Student: The target is the UPF0235 protein SCH01S_09_00140 from Sphingomonas, or possibly one domain of it. The site consists mainly of its N-terminal loop and a helix near its C-terminus, and the binder is a nanobody.

Target sequence: MTTLWSHTPDGLLLTVCVTPKASRTAITGTTPLPDGRTALTVRLAAPPVDGAPNTELTTFLAKALGVPKSAITLASGQTARVKTLRIEGPAEAVAGRLCGALER

Starting nanobody: QVQLQESGGGLVQAGGSLRLSCAASGSISSIRVGGWYRQAPGKQREFVAISAGRYSSYAGSVKGRFTISRDNAKNTVYLQMNSLEPEDTAVYYCNVYYNDRSYWGQGTQVTVSA

Folding the sequences together gives this model.
């Protein structure tokens, strides 16, 4: 049983594992974490300066998941490779868009 | 348009099992995202389970007891409910997300007696 996100009253919590210095920003798949969570793997093209990767991550995922950028906030991991995002929105719509992105 | 019809609800004693079914019909080729929600009298509708592609998620209160599954040949979403408790008593609603729209069933009653 694979747990990629967790449900909250206002939406989802999604764990992501970012890889900087990529040629293109993309969702690349998923990876298990030592604590039993599953993280979405995302490559980021943005240079690693002054929050640019975090801004690129939230902008990219908002488009991919079909939510406004304001619906995505960084709950933890501002300077870490593994980050937790809070995504506001209807859980079925967000989960469906996420699943669609992973299957492409 | 897509229509959803729940079935499989009913009265069961605590510790028992039920399997809910949600058949999708109309303009839908397959179910990639399906879920279940429930609403007890006087309470807000709450999340139970969702299946999206190969991934699933459950509310903490049902994890380990409930299993969501899909049968794409029948365009049907299932909820297997084991070890039922009186607190599981509610109207259960099926949800399907298809072509950027959410569709909902009319609900099926599940009543768990002590």
């Amino acid at each position: 049983m694979t747990t990629l996100w967790s449900h909250t009253p206002d939406g989802l919590l999604l764990t992501v594992c970012v890889t900087p210095k990529a040629s293109r920003t993309a969702i690349t798949g998923t990876t298990p974490l030592p604590d039993g969570r599953t993280a979405l793997t995302v490559r980021l093209a943005a240079p690693p300066v002054d929050g640019a990767p975090n801004t690129e991550l939230t902008t990219f995922l908002a488009k991919a998941l079909g939510v406004p950028k304001s619906a995505i906030t960084l709950a933890s991991g501002q300077t870490a490779r593994v980050k937790t995002l809070r995504i506001e929105g209807p859980a079925e719509a967000v989960a469906g868009r996420l699943c669609g992105a992973l299957e492409r | 348009q897509v229509q959803l019809q729940e079935s499989g609800g009913g009265l069961v004693q605590a510790g028992g099992s039920l399997r809910l079914s949600c058949a999708a019909s109309g303009s839908i080729s397959s179910i990639r995202v399906g879920g279940w929600y429930r609403q007890a009298p006087g309470k807000q509708r709450e999340f139970v389970a969702i299946s999206a592609g190969r991934y699933s998620s459950y509310a903490g209160s049902v994890k380990g007891r409930f299993t969501i599954s899909r049968d794409n040949a029948k365009n049907t979403v299932y909820l297997q409910m084991n070890s039922l408790e009186p607190e599981d008593t509610a109207v259960y609603y099926c949800n399907v997300y298809y072509n950027d729209r959410s569709y909902w069933g009319q609900g099926t009653q599940v009543t768990v007696s002590a």

How do the two meet?

Tutor: All structures and outcomes here are computed predictions, untested by experiment. Numbering runs sequentially along each chain, with no antibody scheme. The binder's CDR2 lies against the target's loop around Trp5 and reaches the helix. CDR1 and CDR3 meet that helix around Glu92, with salt bridges from binder Arg32 to target Glu103 and from binder Asp100 to target Arg97. Each mutant is made from the best design so far, the incumbent, and compared with it.

Student: What does Ser57 to Asp do in CDR2?

Tutor: It ranks about the same, so the incumbent stays. Serine rests against target Trp5. Aspartate keeps that contact and adds a hydrogen bond to the backbone of target His7, while binder Ala52 also reaches Trp5. The extra contacts bring no clear advantage here.

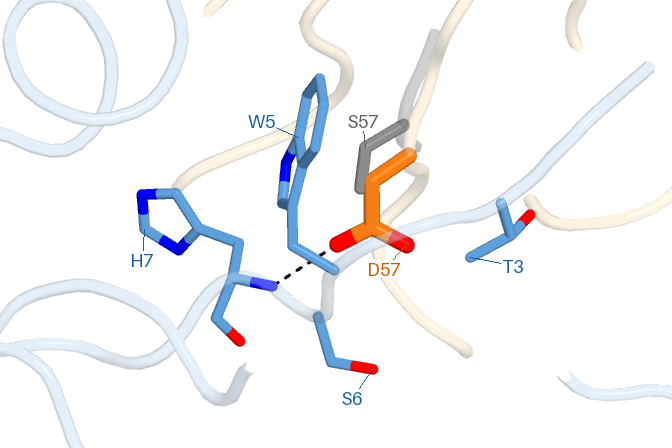
Binder Ser57 to Asp near target Trp5, Ser6 and His7, with the old side chain gray, the new one orange and target residues blue. These views use one predicted model apiece and draw its polar contacts as dashes; the text follows the consensus of the predictions, so the two can differ.

Student: And Tyr97 to Gly, in CDR3?

Tutor: The modelled interaction gets far weaker. The tyrosine lies against Glu92 and Ala93 of the target helix, whereas the mutant cannot be placed reliably. Glycine removes the side chain and loosens the backbone, and either could contribute.

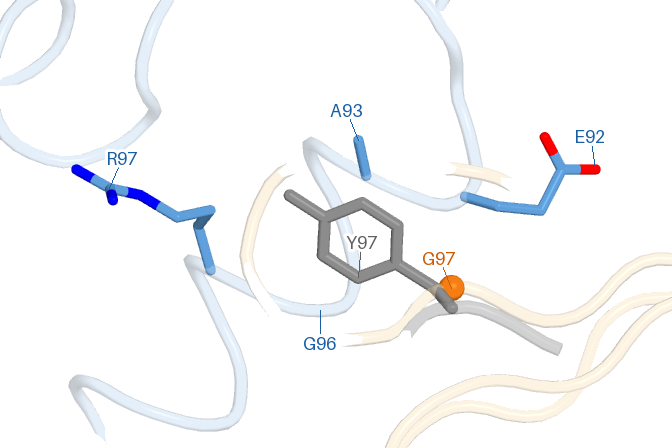
Binder Tyr97 to Gly, with target Glu92, Ala93, Gly96 and Arg97.

Student: What about Tyr97 to Arg?

Tutor: Computed binding goes down. There is no trustworthy pose to show what replaces the ring's contacts with target Glu92 and Ala93. A positive charge near a glutamate looks attractive, but a flexible arginine may be a poor substitute for a flat ring.

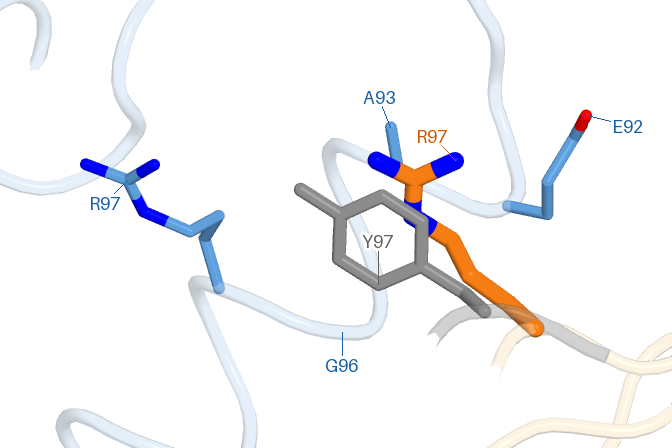
Binder Tyr97 to Arg beside target Glu92, Ala93 and Arg97.

Student: How does Ser56 to Asn fare in CDR2?

Tutor: Predicted binding is essentially unchanged, and serine stays. It only grazes target Met1, Thr2 and Thr3, and asparagine likewise just brushes Met1 and Thr2. Exchanging small polar side chains at the rim probably alters little.

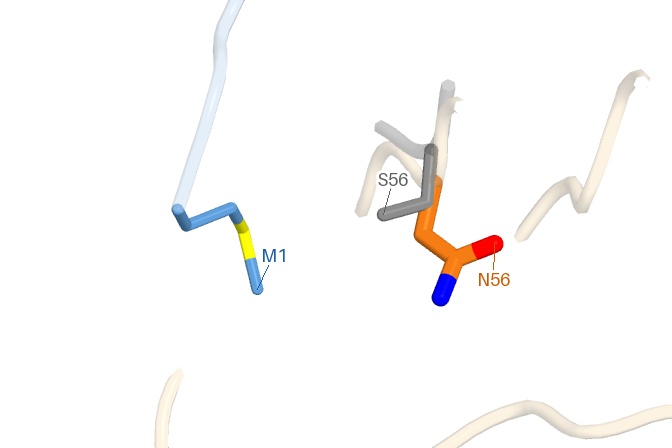
Binder Ser56 to Asn beside target Met1.

Student: What happens with Tyr97 to Leu?

Tutor: This mutant ranks worse. Its placement is uncertain, so I cannot say whether leucine reaches target Glu92 and Ala93 as tyrosine does. Together with glycine and arginine, it suggests that tyrosine's shape, or perhaps its hydroxyl, supplies something that length or hydrophobicity alone does not.

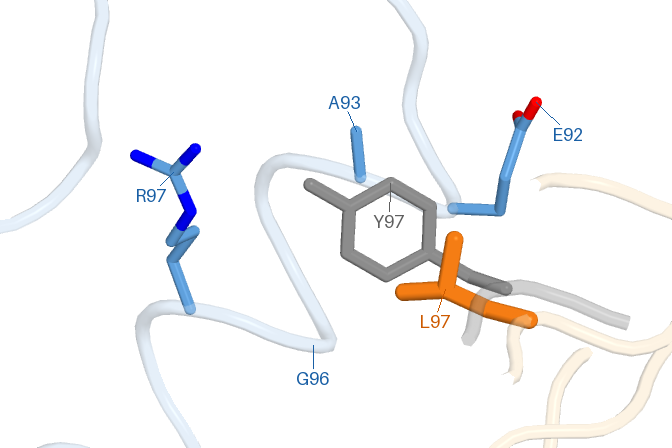
Binder Tyr97 to Leu, shown with target Glu92, Ala93 and Gly96.

Student: And Val33 to Phe, in CDR1?

Tutor: That change is predicted to impair binding. Valine sits against target Glu92, and no dependable arrangement emerges with phenylalanine. The ring may be too large for the space beside the helix.

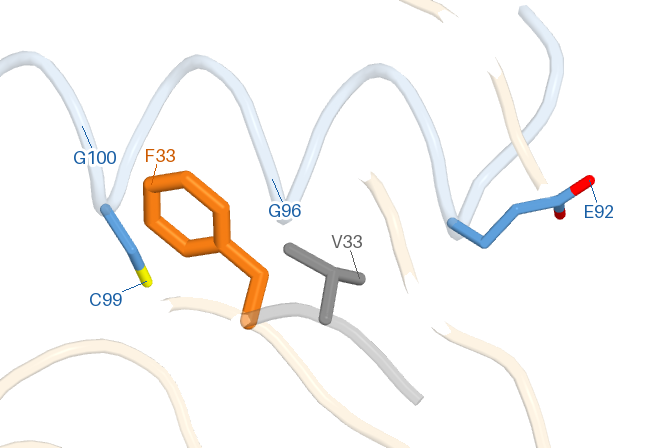
Binder Val33 to Phe near target Glu92, Gly96 and Cys99.

Student: What comes of Gly53 to Ser, in CDR2?

Tutor: Computed binding holds about level, so the change is not kept. Glycine hardly reaches target Cys99 and Glu103, while serine contacts the cysteine and hydrogen-bonds to the glutamate. That bond may merely replace bonds to water.

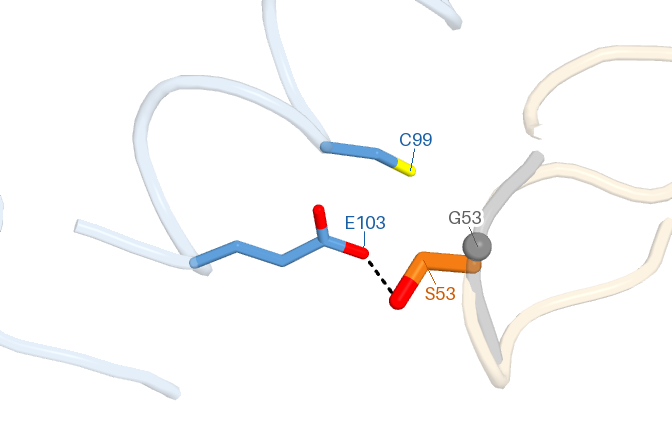
Binder Gly53 to Ser with target Cys99 and Glu103.

Student: How about Tyr55 to Met, in the same loop?

Tutor: The modelled interaction gets weaker. Tyrosine spans target Thr2, Leu4, Trp5 and Leu102, touching both loop and helix. The mutant has no reliable pose, but a slender methionine plausibly covers that patch less well and offers little hydrogen bonding in return.

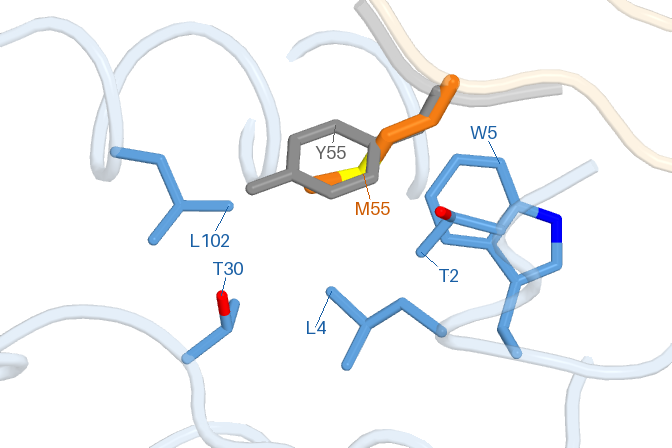
Binder Tyr55 to Met among target Thr2, Leu4, Trp5 and Leu102.

Student: What does Ile50 to Lys do, also in CDR2?

Tutor: It ranks far worse. Isoleucine fits against target Trp5 and Glu92, and the lysine mutant's contacts are uncertain. Although lysine could in principle pair with the glutamate, burying its charge beside the tryptophan probably costs more than it returns.

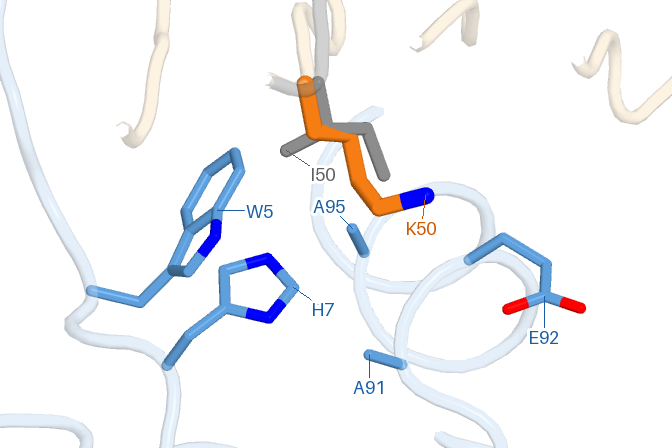
Binder Ile50 to Lys near target Trp5, His7 and Glu92.

Student: And Tyr55 to Gln?

Tutor: This one ranks about level with the incumbent, which stays. Glutamine gives up the ring's packing against target Thr2, Leu4 and Leu102, but touches Thr3 and Trp5 and hydrogen-bonds to the backbone of Leu4 and Trp5. Nearby, binder Ile50 gains target Ala91, binder Ser57 bonds to the backbone of target His7, and binder Ala52 trades target Ala95 for Trp5. The polar bonds may compensate for the lost ring in a way methionine cannot.

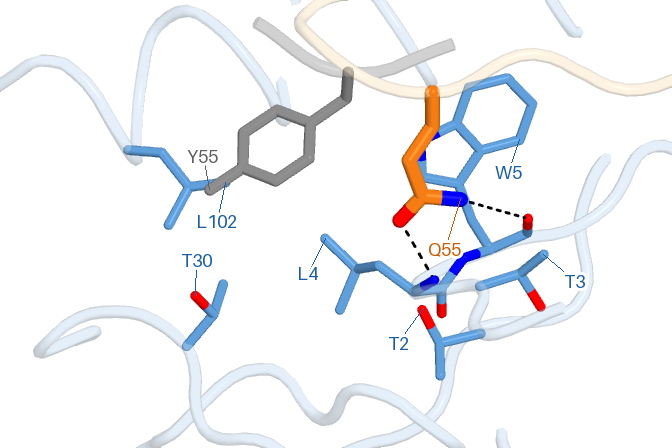
Binder Tyr55 to Gln with target Thr3, Leu4, Trp5 and Leu102.

Student: What about Ser57 to Arg?

Tutor: It is predicted to diminish binding greatly. Serine fits beside target Trp5, while the arginine mutant cannot be positioned with confidence. A long, positive side chain may be hard to accommodate so close to the target's loop.

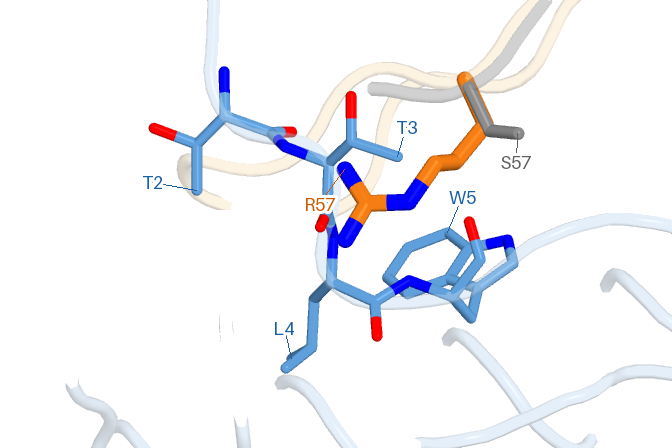
Binder Ser57 to Arg, overlaid on the earlier design's pose, with target Thr2, Thr3, Leu4 and Trp5.

Student: And Ser57 to Asn?

Tutor: The modelled interaction is about as strong as before, so the incumbent stands. Asparagine retains serine's contact with target Trp5, hydrogen-bonds to that residue's backbone and also touches His7. Short polar side chains seem to be tolerated here.

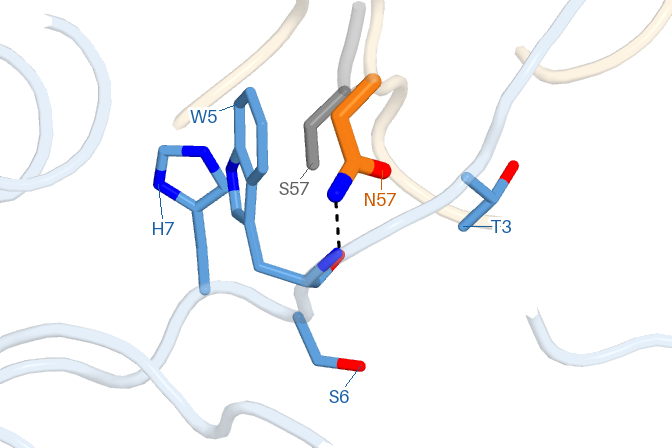
Binder Ser57 to Asn beside target Trp5, Ser6 and His7.

Student: How does Gly53 to Met turn out?

Tutor: The ranking hardly moves, and glycine stays. Methionine lies against target Cys99 and Glu103, which glycine only skims. Binder Tyr97 gains target Gly96, and binder Ala52 shifts from target Ala95 to Trp5. As with serine, there appears to be room here but little reward for filling it.

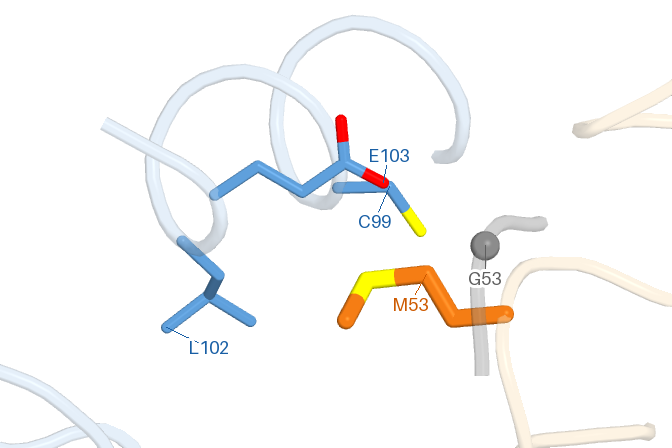
Binder Gly53 to Met near target Cys99, Leu102 and Glu103.

Student: What happens with Ile50 to Leu?

Tutor: Computed binding goes up, and this mutant becomes the incumbent. Leucine keeps the contacts with target Trp5 and Glu92 and adds His7, while binder Ala52 gains Trp5. Unlike lysine, it preserves the position's size and nonpolar character, and branching farther from the backbone probably gives a better fit.

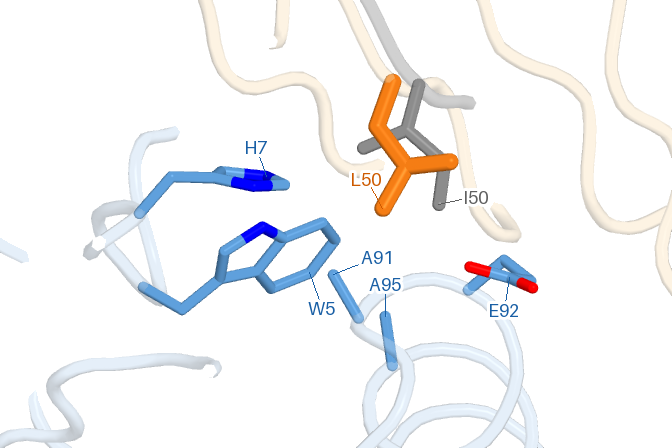
Binder Ile50 to Leu among target Trp5, His7, Ala91 and Glu92.

Student: With Leu50 in place, what does Ser57 to Asp do?

Tutor: It is predicted to improve binding, so the incumbent now carries both changes. Where serine touches target Trp5, aspartate also meets Ser6 and hydrogen-bonds to the backbone of His7, a natural role for a carboxylate. Binder Leu50 exchanges target His7 for Ala91. The same change is neutral alongside Ile50 despite bonding to His7 there too, so the benefit seems to depend on how these neighbours settle together.

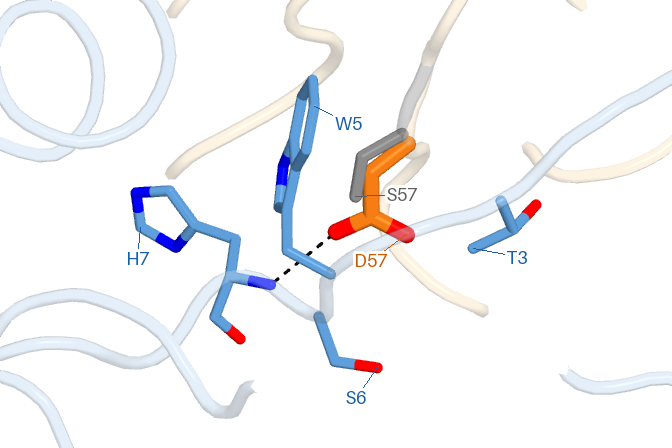
Binder Ser57 to Asp with target Thr3, Trp5, Ser6 and His7.

Student: And Ser102 to Ile, in CDR3?

Tutor: The modelled interaction gets stronger, and the change joins the incumbent. Serine touches target Glu92 and hydrogen-bonds to it, whereas isoleucine only brushes Pro90 and Glu92. However, the binder's framework Tyr37 now rests against Glu92, and both it and binder Asn95 gain hydrogen bonds to that glutamate. Isoleucine's own contacts do not explain the gain, which may come from Glu92 finding better partners.

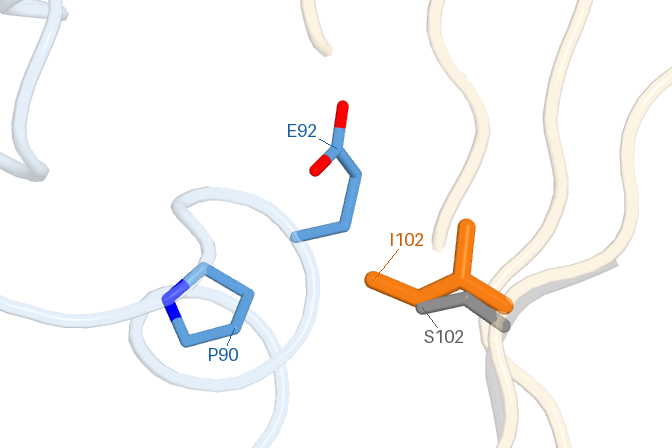
Binder Ser102 to Ile beside target Pro90 and Glu92.

Student: Which design is best overall?

Tutor: The one combining Ile50 to Leu, Ser57 to Asp and Ser102 to Ile. It ranks far better than the start, and its interface is predicted with confidence.

Final nanobody: QVQLQESGGGLVQAGGSLRLSCAASGSISSIRVGGWYRQAPGKQREFVALSAGRYSDYAGSVKGRFTISRDNAKNTVYLQMNSLEPEDTAVYYCNVYYNDRIYWGQGTQVTVSA

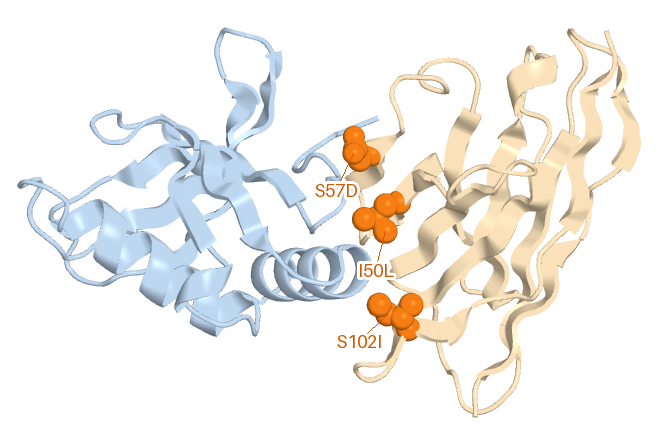
The whole final complex, with the target pale blue, the binder pale orange and the changed side chains Leu50, Asp57 and Ile102 as orange spheres.

Student: So what does this target want from a binder?

Tutor: The predictions favor an interface built around target Trp5 and Glu92. Between them, they favor a nonpolar side chain at binder position 50, with leucine ahead of isoleucine. Position 57 suits a short polar residue, preferably aspartate when Leu50 is present. Position 55 takes either a broad tyrosine or a glutamine that bonds to the target loop's backbone.

Along the target helix, they favor keeping binder Tyr97 and the compact Val33, with Tyr37 and Asn95 hydrogen-bonding to target Glu92, as they do when binder position 102 is isoleucine. Binder Arg32 retains its salt bridge to target Glu103, though no mutant tests its worth. Binder positions 53 and 56 tolerate the changes tried without benefit.

The predictions argue most strongly against lysine at binder position 50, arginine at 57 and glycine at 97. They also disfavor arginine or leucine at 97, phenylalanine at 33 and methionine at 55.